The target is an OmpR/PhoB-type domain-containing protein from Bacillales.

Target sequence: MSALLRRRTPKSTIEVDGLLWDEDRFELTYGKHFIKLTPKEFLMVGHLMKNTNKVFTREQLIQLIWGFDSETEGRTIDSHVRNVREKIRQSGFPINDHFITVWGMGYKWIHEME

Starting minibinder sequence: NNIALLEKAVKISRKGLAYDGDDYDGIISEHESLVSELDNALAALEGSDDHKMIRYLENERFIARYILDLFRRKKAAQ

Modelled complex:
Amino acid sequence: MSALLRRRTPKSTIEVDGLLWDEDRFELTYGKHFIKLTPKEFLMVGHLMKNTNKVFTREQLIQLIWGFDSETEGRTIDSHVRNVREKIRQSGFPINDHFITVWGMGYKWIHEME
Amino acid sequence: NNIALLEKAVKISRKGLAYDGDDYDGIISEHESLVSELDNALAALEGSDDHKMIRYLENERFIARYILDLFRRKKAAQ
Repeated sequence: MSALLRRRTPKSTIEVDGLLWDEDRFELTYGKHFIKLTPKEFLMVGHLMKNTNKVFTREQLIQLIWGFDSETEGRTIDSHVRNVREKIRQSGFPINDHFITVWGMGYKWIHEME
Repeated sequence: NNIALLEKAVKISRKGLAYDGDDYDGIISEHESLVSELDNALAALEGSDDHKMIRYLENERFIARYILDLFRRKKAAQ
């Protein structure tokens, strides 16, 4: 029975429709495409993909990702989201079906369209 | 204290992300030391209910590890 204990190993990756977020390698990939993100963009995508269907307000995203280091040159969360969406879109991943703006509230990641 | 460590981590990480030279040993050594300090601080907070401080330290450790990996790869490619 000992050979089956491998299930106790924590996962370091998240996958949604071929988009693979790998914490151990610090890599976001879609098929053969490596999607280059800044460290904070990579962390934001990870948090969103780990918490599908949860709406994050702009304030929540700022505190979660930039919290202690919040002095960016006046760039807003909306600018960071736009940059991330564009970088992922260029890989061919259908990012607009997954990384959703919830008008008046913030942003969320969905696994499947509703 | 942990606030001073967070201030140090932010400064080091910004320096690493802005670095455009071709000698990576200093950046690598500095981030190795920073990751070790952050690991020690997080270990000391095991079981603490200071969730905000834990989150701040975890985020800075993640960013420091990212930068460390980046420069280790750059050095390996030289």

All structures and outcomes here are computed predictions that no experiment has verified.

Step 1 makes Leu17Phe in the binder's first helix and Arg65Gln in its third. Leu17 rests on target Pro39, and Arg65 on target Phe26. The change is predicted to hurt binding badly, so the starting design remains the baseline. The variant has no reliable placement on the target, and the two mutations cannot be judged separately.

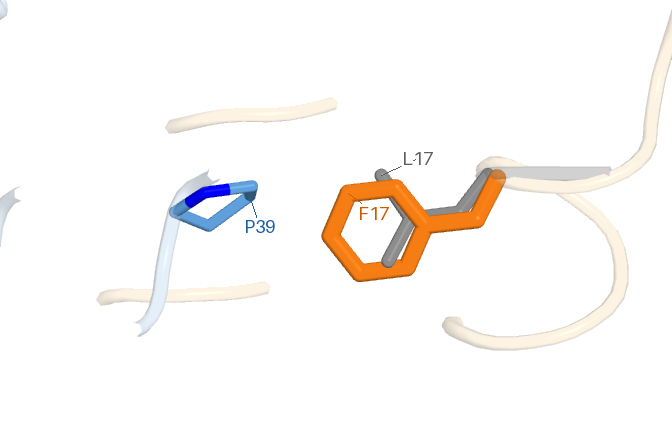
Leu17Phe overlaid on the earlier pose near target Pro39, with the old side chain gray, the new one orange and the target blue. In every panel, a dashed line is a polar contact in that particular model; the discussion ignores those that don't recur across predictions.

Step 2 is Tyr66Met in helix 3. The tyrosine lies against target Phe26, Pro39 and Phe42 and hydrogen-bonds to the target's Leu37 backbone. In the modelled complex this is an affinity-reducing change, and it is dropped. No convincing bound arrangement emerges, perhaps because a flexible chain fills this nonpolar patch less well than a flat ring.

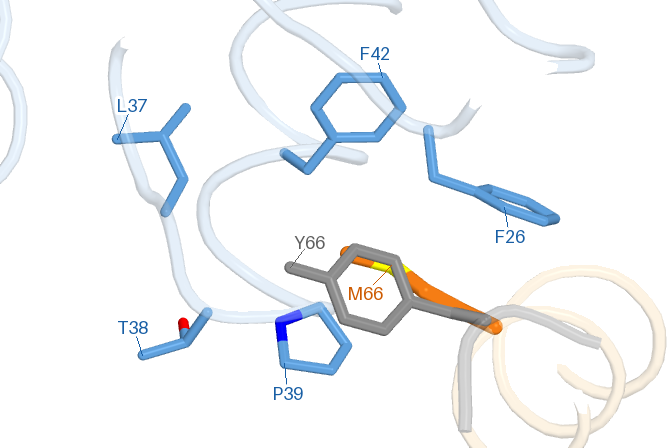
Tyr66Met among target Phe26, Leu37, Pro39 and Phe42.

Step 3 pairs Glu7Ser with Tyr66Arg, replacing a helix 1 contact with target Phe68 and the same helix 3 ring. Predicted affinity sinks far below the baseline, which stays. The binder's position becomes uncertain. A charge among nonpolar target residues is a plausible cause, though Glu7Ser may contribute.

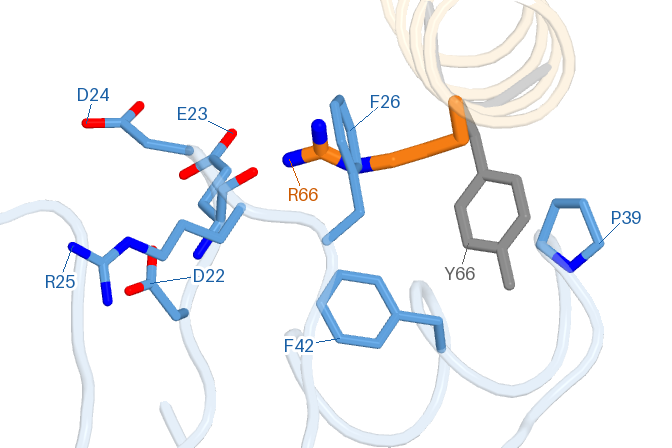
Tyr66Arg overlaid on the earlier pose near target Phe26, Pro39 and Phe42.

Step 4 makes Asp69Phe and Leu70Lys in helix 3. Binder Asp69 touches target Phe26, while Leu70 has no lasting target contact. Together the mutations tighten predicted binding, and both enter the baseline. Phe69 lies against target Arg25 as well as Phe26, and Lys70 finds no regular partner. A ring probably suits this surface better than a carboxylate, but its effect is not isolated.

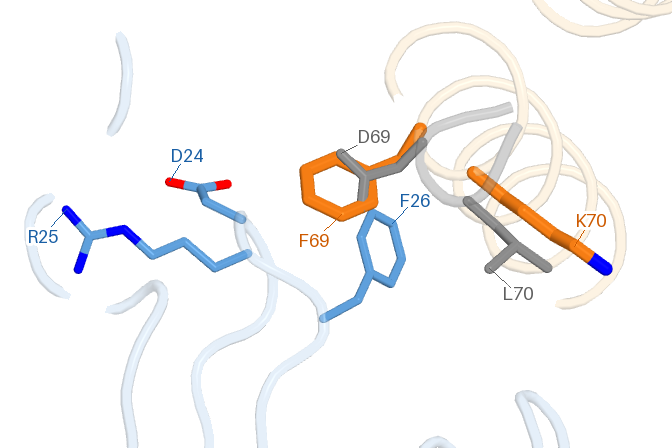
Asp69Phe and Leu70Lys with target Asp24, Arg25 and Phe26.

Step 5 combines Leu6Ile and Arg65Trp. Leu6, in helix 1, sits against target Phe68, and Arg65 now only grazes target Phe26. The change is expected to hurt binding severely and is discarded. With no dependable structure for the complex, the contacts cannot show which mutation is responsible.

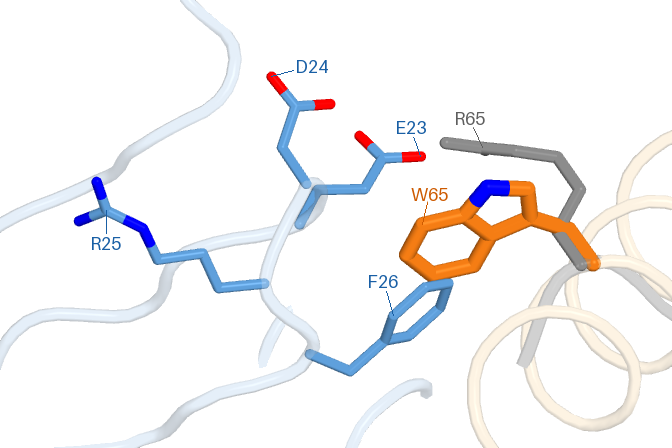
Arg65Trp overlaid on the earlier pose beside target Glu23, Asp24, Arg25 and Phe26.

Step 6 takes Leu6Ile alone, reshaping the side chain that meets target Phe68. The variant is computed to reduce affinity and is not kept. Ile6 still reaches Phe68, but binder Glu7 loses it, while binder Asn59 gains a hydrogen bond to target His47. Branching nearer the backbone may disturb the fit around the ring. The milder loss suggests that Arg65Trp added harm in step 5.

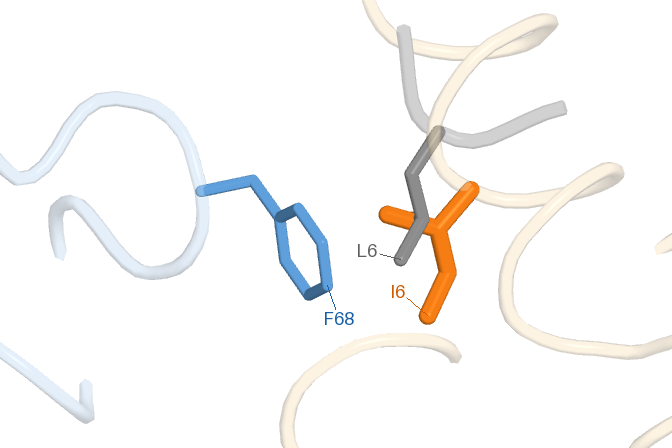
Leu6Ile next to target Phe68.

Step 7 is Tyr56Phe in helix 3. Tyr56 covers target Gly67 and Phe68 and hydrogen-bonds to target Gln63. Predicted affinity stays about level with the baseline, which retains tyrosine. Phe56 keeps both packing contacts without the hydrogen bond, so the ring seems to matter more than the hydroxyl.

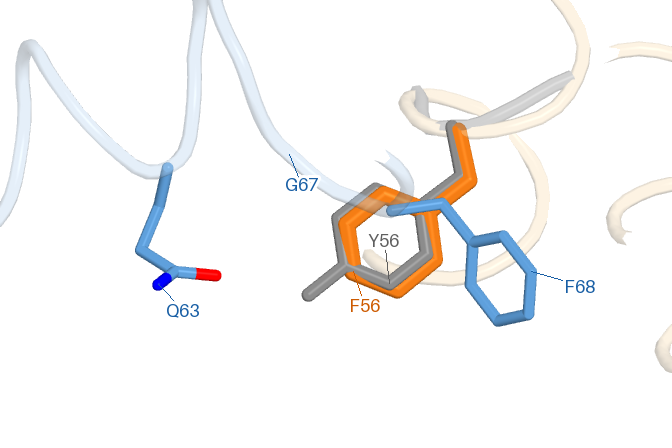
Tyr56Phe with target Gln63, Gly67 and Phe68.

Step 8 makes Phe62Asn in helix 3, where the ring nestles among target Trp21, Glu23, Phe26, Phe42 and Leu43. The mutation greatly loosens modelled binding and is set aside. The binder no longer docks in a well-defined way. A small polar amide probably leaves this largely hydrophobic pocket unfilled.

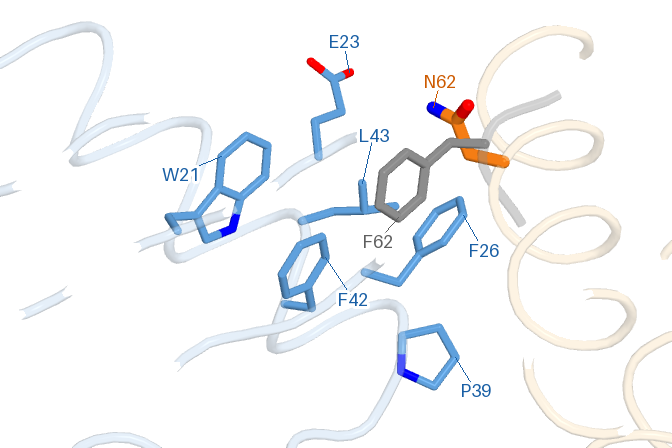
Phe62Asn among target Trp21, Glu23, Phe26, Phe42 and Leu43.

Step 9 brings Leu6Met and Val10Ile into helix 1, where Leu6 meets target Phe68 and Val10 meets target Asp69. The change is predicted to be roughly neutral for binding, and neither mutation is carried forward. Met6 holds the Phe68 contact, and Ile10 touches both target residues. Flexible methionine may fit much as leucine does, although opposing effects could also cancel.

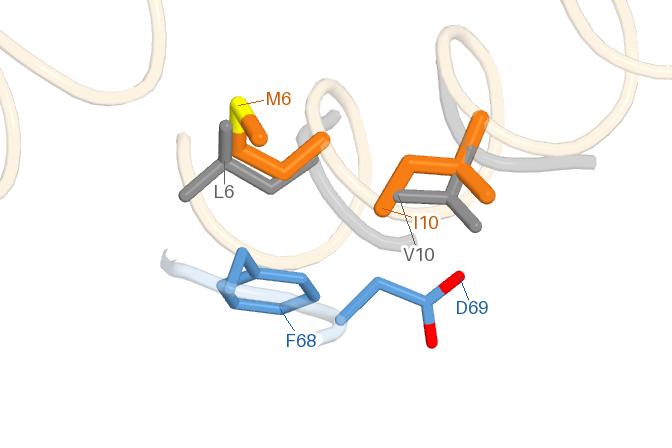
Leu6Met and Val10Ile beside target Phe68 and Asp69.

Step 10 is Phe62Met, at the pocket lined by target Trp21, Glu23, Phe26, Phe42 and Leu43. This is an affinity-reducing change in the computed complex, so Phe62 stays. Met62 reaches Trp21, Glu23 and Leu43 but neither phenylalanine, and binder Ile3 loses target Phe68. Hydrophobicity alone seems insufficient, as the pocket's aromatic walls probably favor a broad ring.

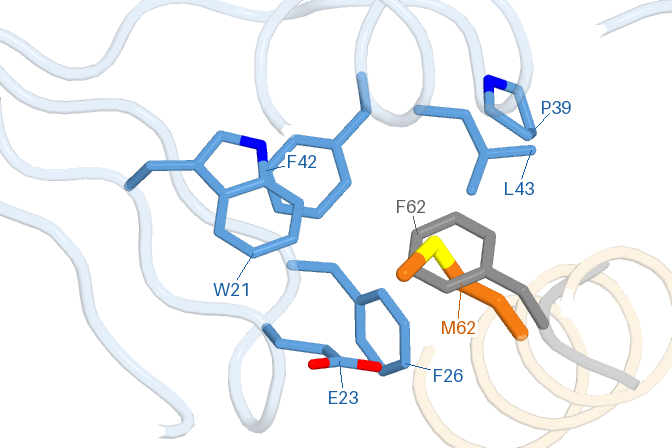
Phe62Met with target Trp21, Glu23, Phe26, Phe42 and Leu43.

Step 11 makes Leu6Phe, enlarging the side chain that leans on target Phe68. Expected affinity falls below the baseline, and leucine is retained. Phe6 only brushes Phe68, and binder Ile3 and Glu7 both lose contact with it. The rigid ring may be too bulky for helix 1 to sit closely against this target loop.

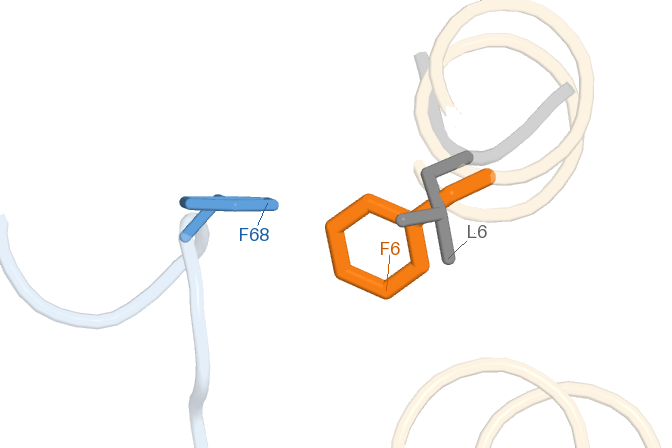
Leu6Phe beside target Phe68.

Step 12 is Tyr66Phe, removing the hydroxyl from a ring that currently touches target Phe26 and Pro39. The mutation tightens predicted binding and joins the baseline. Phe66 adds contacts with target Thr38 and Phe42. Binder Leu17 and Arg65 settle back onto target Pro39 and Phe26, and binder Arg73 regains a salt bridge to target Glu27, although binder Tyr56 loses its bond to target Gln63. The tyrosine's hydrogen bond to target Leu37 was already absent, so a wholly nonpolar ring may seat better at little cost.

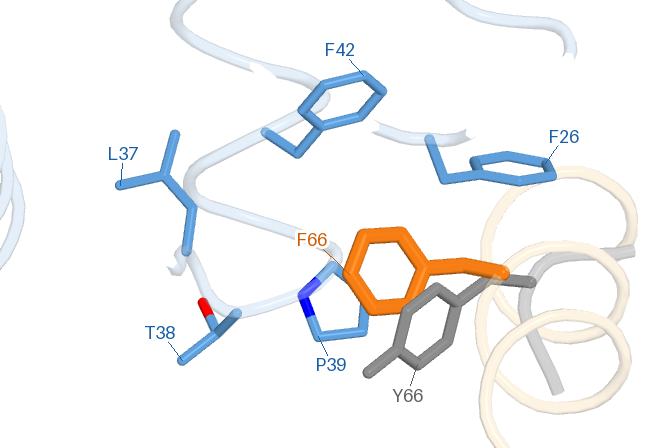
Tyr66Phe among target Phe26, Thr38, Pro39 and Phe42.

Step 13 makes Arg65Phe, replacing the arginine that lies along target Phe26. The change is predicted to hurt binding sharply and is rejected. Phe65 still touches Phe26, and binder Arg14 gains a hydrogen bond to target Thr72, but binder Phe62 loses target Trp21 and binder Phe66 loses target Phe42. Another ring may crowd these neighbors, and arginine's charge may better suit nearby target Glu23 and Asp24.

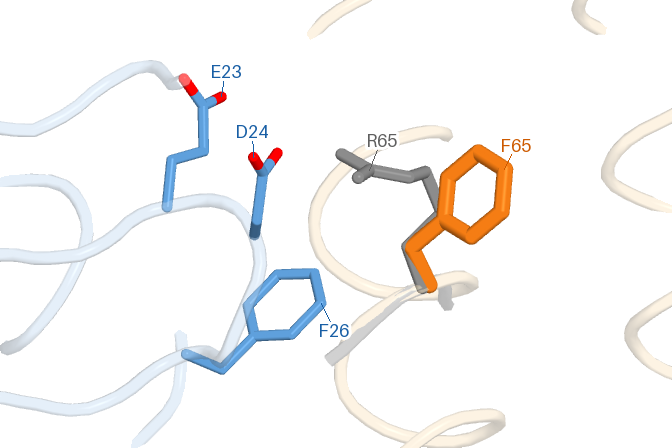
Arg65Phe near target Glu23, Asp24 and Phe26.

Step 14 repeats Leu6Phe, now alongside Phe66, with Leu6 still resting on target Phe68. The modelled reduction in affinity is large, and the baseline stands. Phe6 does contact Phe68 this time, but binder Glu7 loses it, and the salt bridge from binder Arg73 to target Glu27 disappears. Extra bulk here may shift the binder enough to affect the far end of the interface.

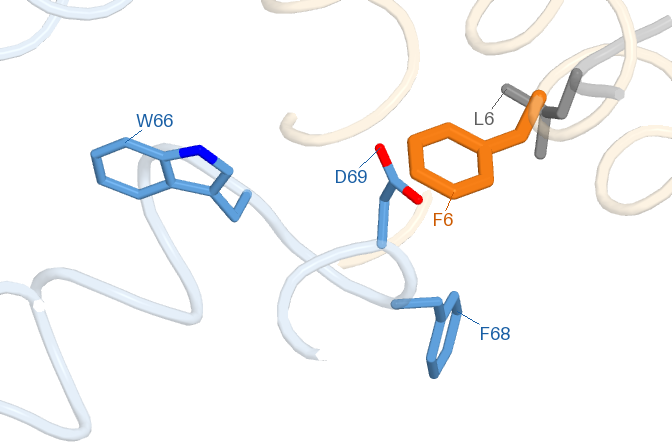
Leu6Phe with target Trp66, Phe68 and Asp69.

Step 15 is Phe69Tyr, adding a hydroxyl to the binder ring that covers target Arg25 and Phe26. Computed affinity stays roughly level, and the baseline keeps phenylalanine. Tyr69 makes the same contacts, which suggests that this site has room for a hydroxyl but little use for one.

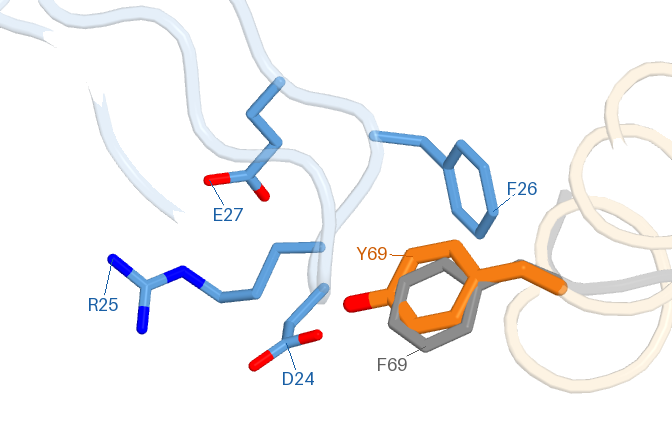
Phe69Tyr beside target Asp24, Arg25, Phe26 and Glu27.

Step 16 combines Leu17Met and Phe66His. Leu17 touches target Pro39, while Phe66 meets target Phe26, Thr38, Pro39 and Phe42. The pair loosens predicted binding and is dropped. Met17 keeps its contact, and His66 keeps all but Thr38. A smaller, more polar ring probably suits the patch less well, though Leu17Met may share the responsibility.

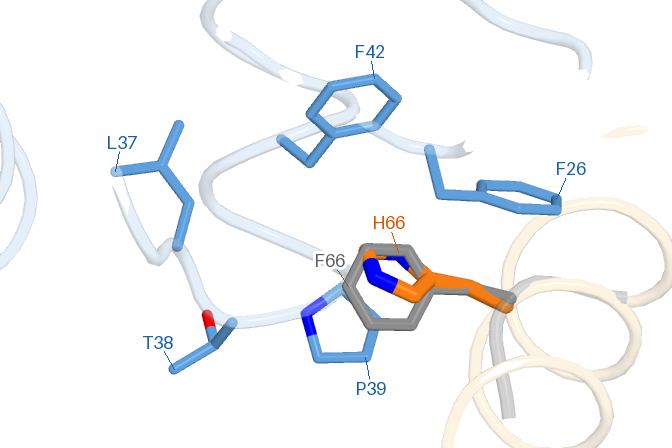
Phe66His among target Phe26, Thr38, Pro39 and Phe42.

Step 17 makes Asn59Thr in helix 3, where the asparagine hydrogen-bonds to the backbone of target Leu64. The change is expected to be about neutral for binding, so Asn59 remains. Thr59 merely skims target Leu43, Leu64 and Ile65, while binder Arg14 gains a hydrogen bond to target Thr72. Either the lost bond contributes little or the new contacts may offset it.

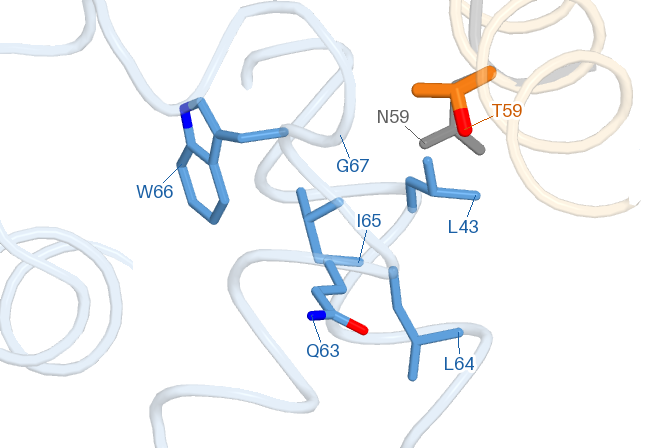
Asn59Thr near target Leu43, Leu64 and Ile65.

Step 18 is Leu17Glu, placing an acidic side chain where leucine touches target Pro39. This is an affinity-enhancing change in the modelled complex, and it becomes part of the baseline. Glu17 still rests on Pro39 and forms no new salt bridge or hydrogen bond with the target, so the contacts do not explain the gain.

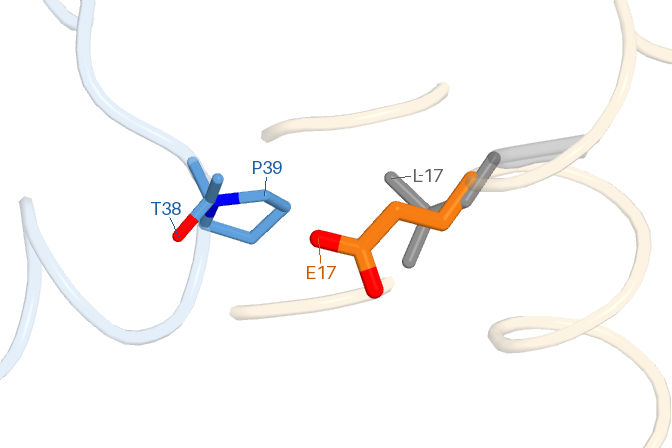
Leu17Glu beside target Thr38 and Pro39.

Step 19 makes Asp25Thr and Leu34Ile in helix 2, where neither residue consistently touches the target. Predicted affinity stays close to the baseline, and neither is adopted. The new side chains also lack steady target contacts, which probably explains the small effect.

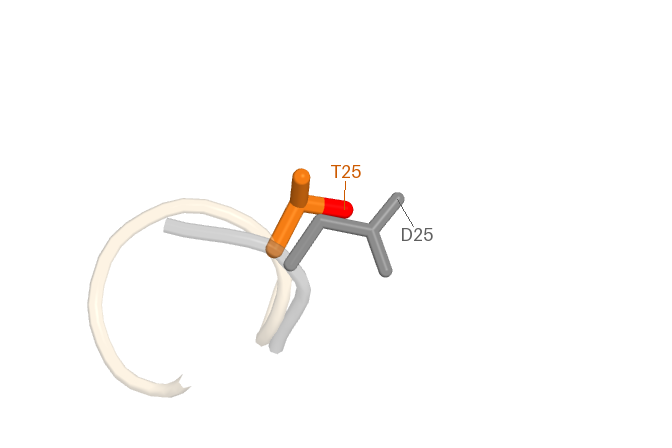
Asp25Thr, with no target residue close enough to be drawn.

The best design is the baseline from step 18, carrying Leu17Glu, Tyr66Phe, Asp69Phe and Leu70Lys. It is predicted to bind far better than the starting design, with a confidently modelled interface.

Final sequence: NNIALLEKAVKISRKGEAYDGDDYDGIISEHESLVSELDNALAALEGSDDHKMIRYLENERFIARFILFKFRRKKAAQ

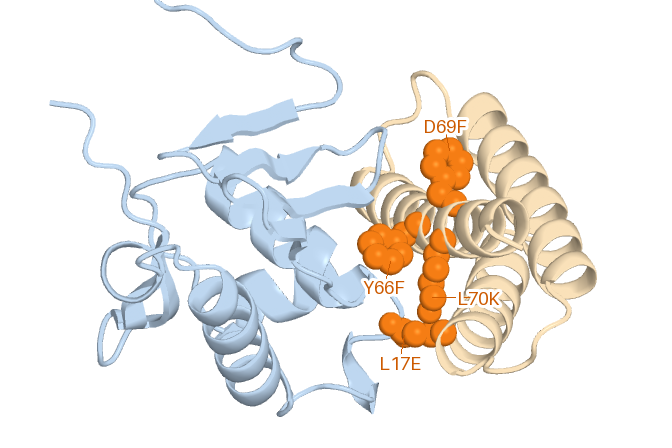
The final complex, with the target pale blue, the binder pale orange and the side chains that differ from the start as orange spheres.

The predictions favor a binder that presents aromatic rings from helix 3 to the target surface around Phe26, Pro39 and Phe42. Phenylalanine does best of the residues tried at binder positions 62 and 66, while position 69 accepts phenylalanine or tyrosine, both seen only alongside Lys70. Arginine is favored at 65. Binder Ile63 and Ile67 also touch target Pro39, and binder Arg73 pairs with target Glu27, though these three are untested.

Around target Phe68, the predictions favor leucine at binder position 6, with methionine tolerated alongside Ile10, and either tyrosine or phenylalanine at 56. Binder Ile3 and Glu7 share that target ring, and binder Arg14 pairs with target Asp69. Glutamate is preferred to leucine at binder position 17 for reasons that remain unclear, and the hydrogen bonds from 56 and 59 each appear dispensable. The changes to avoid are non-aromatic side chains at 62, non-aromatic or more polar ones at 66, bulky rings at 6 or 65, and isoleucine at 6.